# Editing a minibinder against a DUF4259 protein

The target, a DUF4259 domain-containing protein from Aquabacterium sp. A7-Y: MLQPSEDLEMGCWAIDSFGNDDAADWIAELTEQDDWTPVDQALTTVVETIEYVEAPEAAEGLAAAEVVAAALGRPGPAATANPALVKWLDRTQPRPSRQQVETAAKAVARVLAEDSELRELWAETSDFDAWRTDVEGLLARLNV

The starting design, a 69-residue minibinder: SIEEKLEELRELIERRKGAIVEKRRELLEAIENGESEHVIRMAASRLGHAIFFYNKAVDAYEKALAEAQ

Here is the predicted structure of the unmutated complex.
């Protein structure tokens, strides 16, 4: 059946942190190995970028932050619906350190701030408020 | 007005089209220079973002045009 939902899902790159090709590719790489390093690298790249965060790095940073939130037992809907990530979390049983959680929160805040390409791109769409609410929700789940 | 909205969207579409051209050039340069897999993948990602937001601008324009008919 040629349901519009299949084309819409593929064509939309959803608003949430896992709904774009960057996040999907990054998660596939993460879940093919057991090392936490890709999460730390994605977050650090965003936090250490002083002048301007580009959209791919921001997208990977948000995906990494969602993984941290999920590891804390506070996954968002996209993380809950990703079977490879669920299996990876079950297999690796990660326990993010306090510093890793703090870095994730800083990365999310950086993506929401000025001089963030992903924010600027969404700001020129009618979906900006929905996108911002989703990212602020992620930040809130990290700060519990 | 609707005419001003359509003009703004056409200008946005042109900016997004230019971004696609730029990011494609950057990807080809990364490949030609033999950059690492990570650098090439990020360049491809930048192109993907440019295409995605171009399509969103086109969709917004088509929606506005249909409403003007």
């Amino acid at each position: 059946m040629l349901q519009p939902s299949e084309d819409l899902e593929m064509g939309c790159w959803a608003i949430d942190s896992f709904g774009n090709d960057d996040a999907a590719d990054w998660i596939a790489e993460l879940t093919e190995q057991d090392d936490w390093t890709p999460v730390d690298q994605a977050l650090t790249t965003v936090v250490e970028t002083i002048e301007y965060v580009e959209a791919p790095e921001a997208a990977e940073g948000l995906a990494a932050a969602e993984v941290v939130a999920a590891a804390l037992g506070r996954p968002g809907p996209a993380a809950t619906a990703n079977p490879a990530l669920v299996k990876w979390l079950d297999r690796t049983q990660p326990r993010p350190s306090r510093q890793q959680v703090e870095t994730a929160a800083k990365a999310v805040a950086r993506v929401l701030a000025e001089d963030s390409e992903l924010r600027e791109l969404w700001a020129e769409t009618s979906d900006f408020d929905a996108w911002r609410t989703d990212v602020e929700g992620l930040l809130a789940r990290l700060n519990v | 007005s609707i005419e001003e909205k359509l003009e703004e969207l056409r200008e946005l579409i042109e900016r997004r089209k230019g971004a696609i051209v730029e990011k494609r050039r950057e990807l080809l340069e990364a490949i030609e220079n033999g950059e690492s897999e990570h650098v090439i993948r990020m360049a491809a990602s930048r192109l993907g973002h440019a295409i995605f937001f171009y399509n969103k601008a086109v969709d917004a324009y088509e929606k506005a045009l249909a409403e003007a008919q």

The site mixes acidic and nonpolar side chains. The binder's second helix lies across the target's Asp22, Glu54, Ala55 and Pro56 and continues to Leu121, Trp122 and Thr125, while its first helix meets the target's Glu124.

All structures and binding changes here are computed predictions, not measurements. Each variant is made from and compared with the working design, the best one so far.

## L12I

Does the L12I variant retain less predicted affinity than the starting design?

Result: No, it retains about the same. Binder Leu12, in the first helix, rests against target Glu124, whereas isoleucine only grazes it. A nonpolar side chain of equal size seems to serve despite the looser fit. Leucine stays.

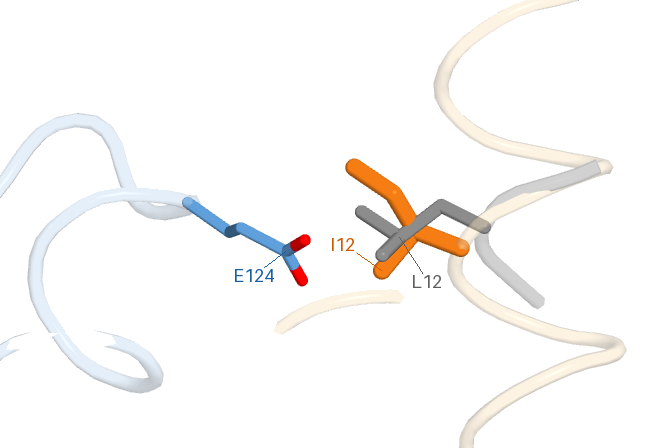
L12I beside target Glu124, with the old side chain gray, the new one orange and the target blue. Only one of the repeated predictions is pictured each time, with dashes for its possible hydrogen bonds; the description keeps to bonds found in a majority of the models.

## H49W

Is H49W expected to improve, impair or maintain binding?

Result: It likely improves binding, by a large margin. Binder His49, in the second helix, hydrogen-bonds to target Asp22 and touches Ala55. Tryptophan preserves both interactions and also meets the target's Cys12, Asn20, Pro56 and Leu118. Its larger ring system probably fills space that histidine leaves open, while still offering an NH donor. Elsewhere, binder Lys23 gains a salt bridge to target Glu117, and binder Ile51 reaches target Met10. H49W enters the working design.

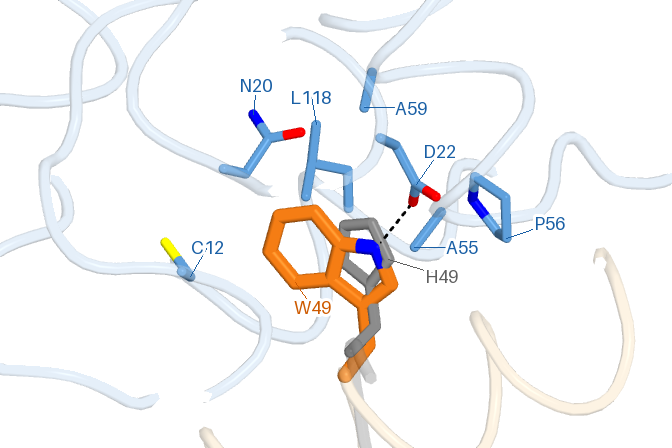
H49W among target Cys12, Asn20, Asp22, Ala55, Pro56 and Leu118.

## R46L

Weaker or stronger in the prediction: the binder with R46L?

Result: Neither. Like Arg46, leucine at this second-helix position lies against target Glu54 and Pro56, but it cannot form the salt bridge to Glu54. Binder Lys23 also loses its bridge, while binder Met42 gains contact with target Pro56 and Glu57. These charge pairs may add little, or the new packing may offset their loss. Arginine stays.

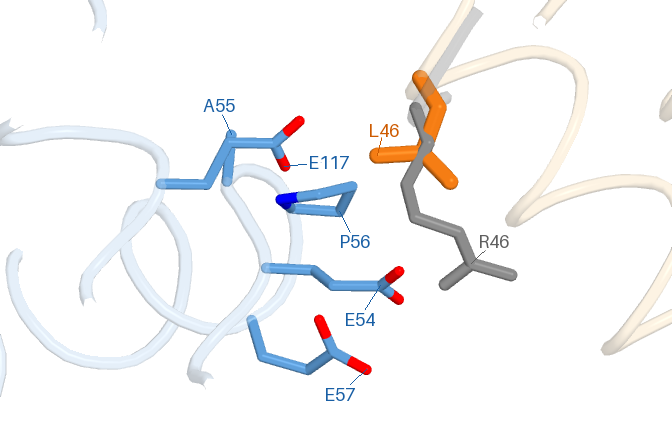
R46L near target Glu54, Pro56 and Glu57.

## R16Q

What is the call on R16Q: keep, cut or indifferent?

Result: Indifferent; predicted binding is flat. Binder Arg16, in the first helix, forms a salt bridge with target Glu124 and a hydrogen bond to the backbone of Leu121. Glutamine makes no lasting contact, and the binder's Ile51 and Lys56 come away from target Met10 and Trp122, respectively. These interactions appear dispensable here, but the edit is not carried forward.

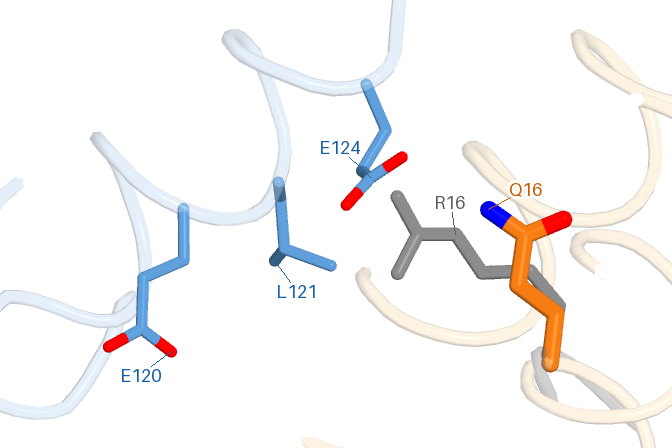
R16Q beside target Glu120, Leu121 and Glu124.

## R16K

Does R16K strengthen the binder's modelled hold on the target?

Result: No, predicted binding stays roughly where it was. Lysine keeps the positive charge and the salt bridge to target Glu124, but gives up the hydrogen bond to the Leu121 backbone. That bond again seems to matter little. Arg16 remains.

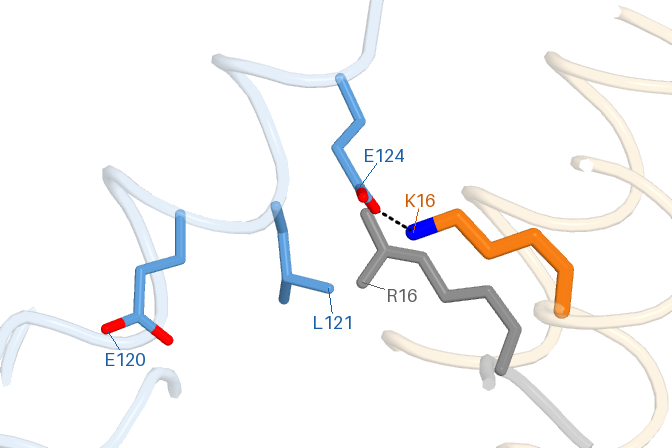
R16K with target Glu120, Leu121 and Glu124.

## F53L

What does F53L do to the computed strength of the complex?

Result: It weakens it greatly. Binder Phe53, in the second helix, sits against target Leu121, Trp122 and Thr125. Leucine keeps Leu121 and touches Glu124, but loses Trp122 and Thr125. The binder also shifts, and its Leu12, Arg15 and Arg16 each lose an interaction. The broad aromatic ring may help seat both helices. Phenylalanine stays.

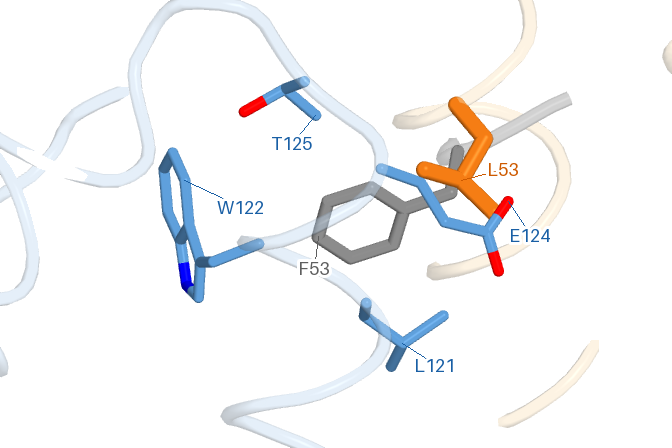
F53L among target Leu121, Trp122, Glu124 and Thr125.

## W49N

Does the W49N variant retain less predicted affinity than the working design?

Result: Yes, far less. Small, polar asparagine only brushes target Asp22, Ala55 and Pro56, giving up tryptophan's extensive packing and its hydrogen bond. The binder's Lys23, Arg46 and Ile51 lose contacts too. A hydrogen-bonding group apparently does little here without the reach and bulk to fill the site. Trp49 stays.

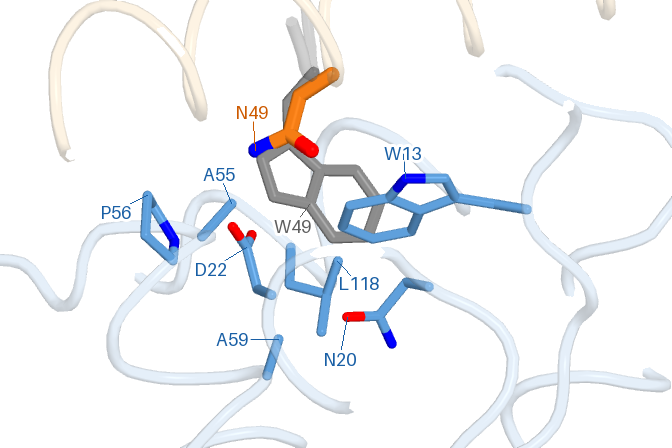
W49N among target Asn20, Asp22, Ala55, Pro56 and Leu118.

## I51V

Is I51V expected to improve, impair or maintain binding?

Result: It likely maintains binding. Valine is one carbon smaller than the binder's second-helix Ile51 and no longer stays in touch with target Met10. That contact therefore seems peripheral, and is unlikely to explain much of the gain from H49W. The working design is unchanged.

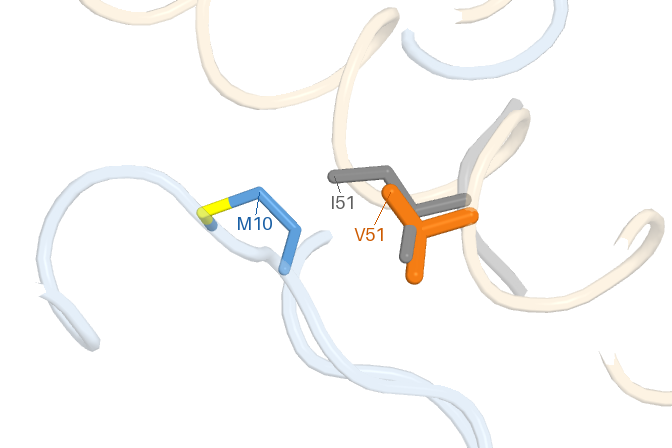
I51V beside target Met10.

## R16V

Weaker or stronger in the prediction: the binder with R16V?

Result: Weaker. Valine loses arginine's links to target Leu121 and Glu124, although binder Met42 gains contact with target Pro56. Glutamine loses the same links at no evident cost, so they do not explain the drop. One possibility is that valine, branched next to the backbone, suits this helix less well than arginine, lysine or glutamine. Arg16 stays.

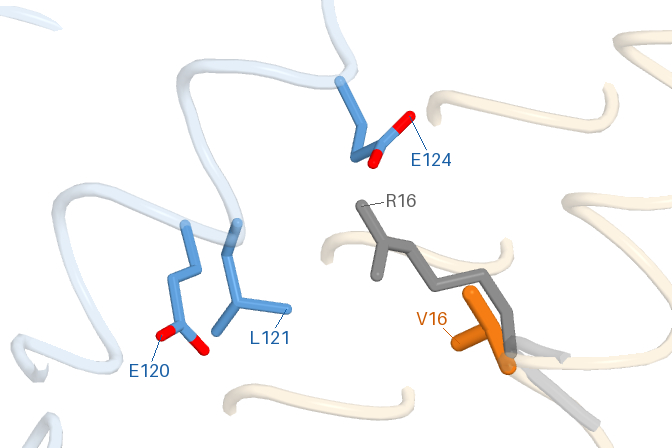
R16V near target Glu120, Leu121 and Glu124.

## K56Y

What is the call on K56Y: keep, cut or indifferent?

Result: Keep; predicted binding improves. Binder Lys56, in the second helix, lies along target Trp122 and Thr125 and forms a salt bridge with Asp127. Tyrosine keeps Thr125, trades Trp122 for the target's Leu2, and hydrogen-bonds to Ser126 and Asp127. A rigid ring tipped with a hydroxyl plausibly suits this partly polar surface. Although binder Arg16 loses its salt bridge, K56Y joins H49W in the working design.

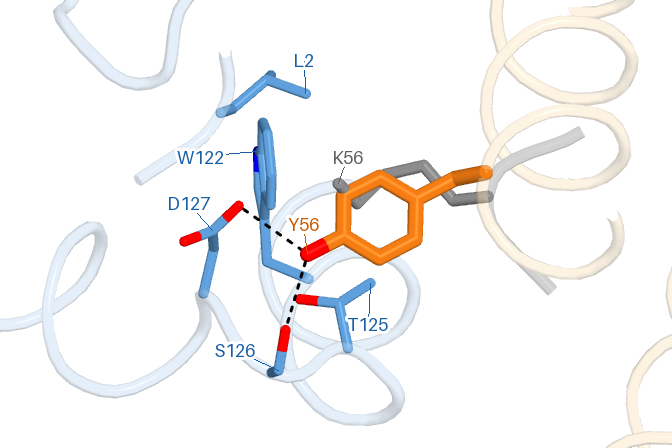
K56Y among target Leu2, Trp122, Thr125, Ser126 and Asp127.

## M42R

Does M42R strengthen the binder's modelled hold on the target?

Result: No, predicted binding is about level. Binder Met42, in the second helix, touches target Pro56. Arginine does the same and adds salt bridges to the target's Glu57 and Glu60, while binder Arg16 regains its own. Such pairs may barely repay the cost of drawing charged groups away from water. Methionine stays.

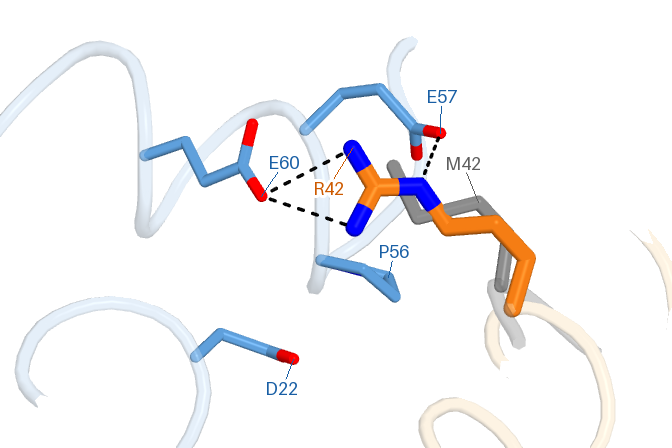
M42R near target Pro56, Glu57 and Glu60.

## F52L

What does F52L do to the computed strength of the complex?

Result: Nothing notable. Binder Phe52, in the second helix, contacts target Cys12 and Trp122, and leucine holds on to neither. The binder shifts: its Trp49 leaves target Cys12 and picks up Ala59 and Leu121, and its Arg16 pairs with target Glu124 again. This rearrangement may compensate for the missing ring. Phe52 is retained.

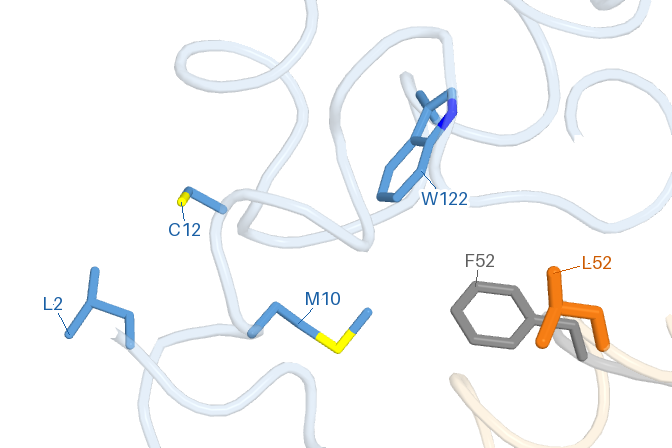
F52L with target Leu2, Met10, Cys12 and Trp122.

## F53H

Does the F53H variant retain less predicted affinity than the working design?

Result: Yes, much less. Like leucine at this position, histidine meets target Leu121 and Glu124 but misses Trp122 and Thr125. Binder Arg16 swaps its hydrogen bond to the target backbone for a salt bridge. Aromaticity alone seems insufficient, since this smaller, more polar ring fails to reproduce phenylalanine's packing. The edit is dropped.

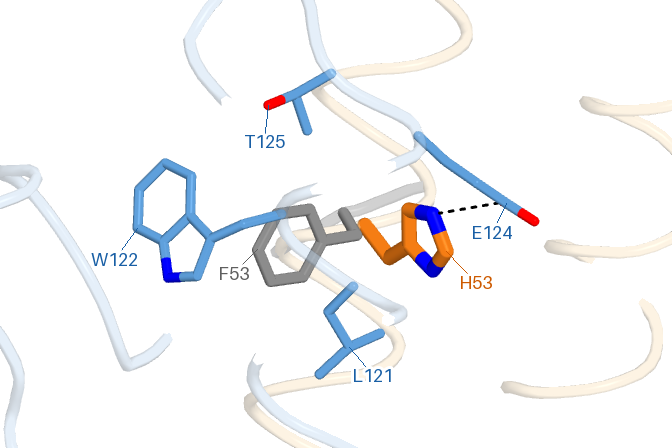
F53H among target Leu121, Trp122, Glu124 and Thr125.

## L12N

Is L12N expected to improve, impair or maintain binding?

Result: It likely impairs binding. Asparagine scarcely reaches target Glu124, and binder Arg16 loses its hydrogen bond to target Leu121. Similar losses are tolerated separately in L12I and R16K, so the contacts give no clear explanation. Asparagine's polarity and weak helix preference may unsettle the first helix. Leu12 stays.

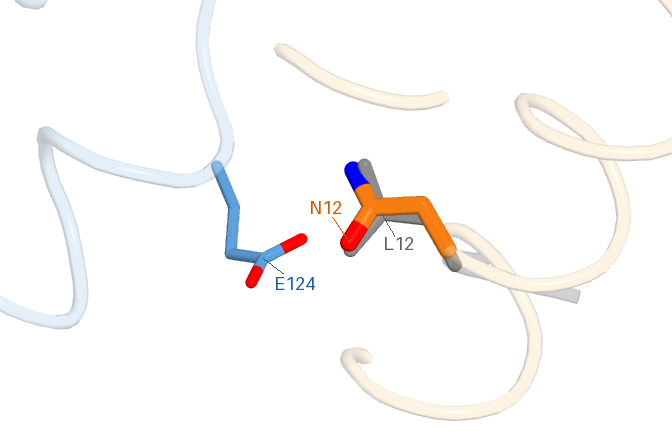
L12N beside target Glu124.

## E37P

Weaker or stronger in the prediction: the binder with E37P?

Result: Neither. Binder Glu37 has no persistent contact with the target, and nor does proline. The position lies at the start of the second helix, where proline is often tolerated because no backbone NH is needed for a helical hydrogen bond. The edit is not carried forward.

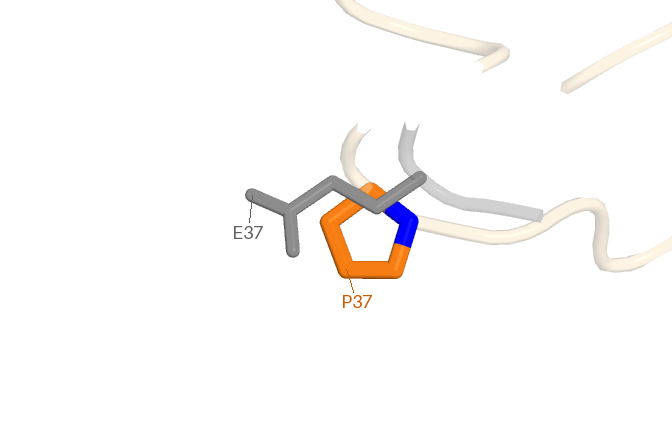
E37P on the binder, with no target residue close enough to draw.

## F53M

What is the call on F53M: keep, cut or indifferent?

Result: Cut; predicted binding worsens sharply. Methionine keeps contact with target Leu121 and Thr125 but loses Trp122. Binder Trp49 also comes off target Pro56, and binder Lys23 loses its salt bridge. Leucine, histidine and methionine all miss target Trp122, suggesting that phenylalanine's fit against that ring is central. Phe53 stays.

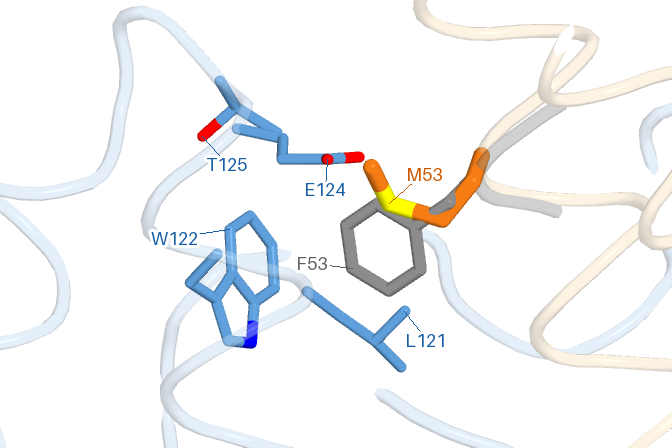
F53M among target Leu121, Trp122, Glu124 and Thr125.

## N55P

Does N55P strengthen the binder's modelled hold on the target?

Result: No, predicted binding gets far weaker. Binder Asn55 only skims target Met10, so little direct contact is at stake. Proline within the second helix, however, probably distorts the backbone between the binder's Phe53 and Tyr56. Consistent with that, Tyr56 loses its hydrogen bond to target Ser126 and now touches Trp122. Asparagine stays.

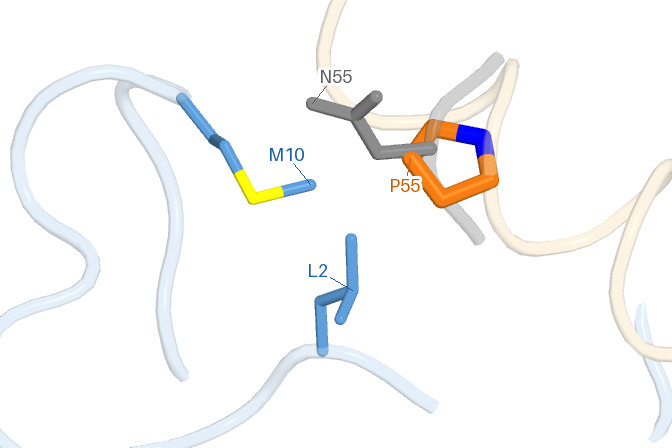
N55P near target Leu2 and Met10.

## The final design: H49W/K56Y

The best design overall, predicted to bind far better than the start: SIEEKLEELRELIERRKGAIVEKRRELLEAIENGESEHVIRMAASRLGWAIFFYNYAVDAYEKALAEAQ

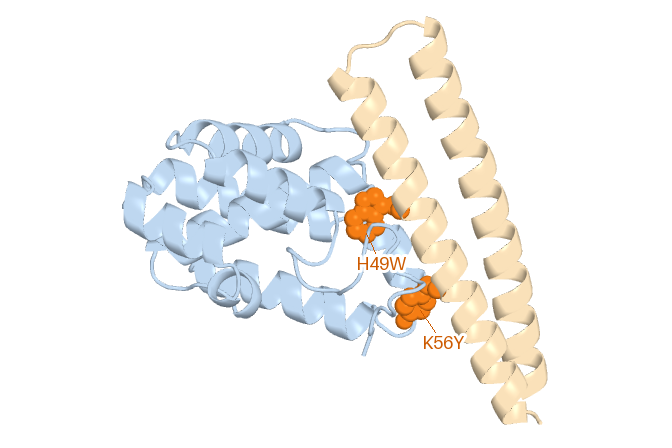
The final complex, with the target pale blue, the binder pale orange and the H49W/K56Y side chains as orange spheres.

## What this target wants from a binder

The predictions favor a row of aromatic side chains along one face of the binder's second helix. At position 49 they favor tryptophan, which spreads over target Ala55, Pro56 and Leu118 while hydrogen-bonding to Asp22. At binder position 53 they favor phenylalanine against target Leu121, Trp122 and Thr125. At binder position 56 they prefer tyrosine to lysine, apparently for its mix of packing and hydrogen bonds to the target's Ser126 and Asp127.

Although the site is rich in acidic residues, adding salt bridges at binder position 42 or removing one at 46 leaves predicted binding about level. Binder positions 51 and 52 each tolerate a smaller nonpolar residue. In the first helix, position 12 accepts leucine or isoleucine, and position 16 accepts arginine, lysine or glutamine.

The predictions disfavor asparagine at binder positions 12 and 49, valine at 16, and leucine, histidine or methionine at 53. They tolerate proline at the start of the second helix, but strongly disfavor it at position 55, amid the aromatic residues that carry the interface.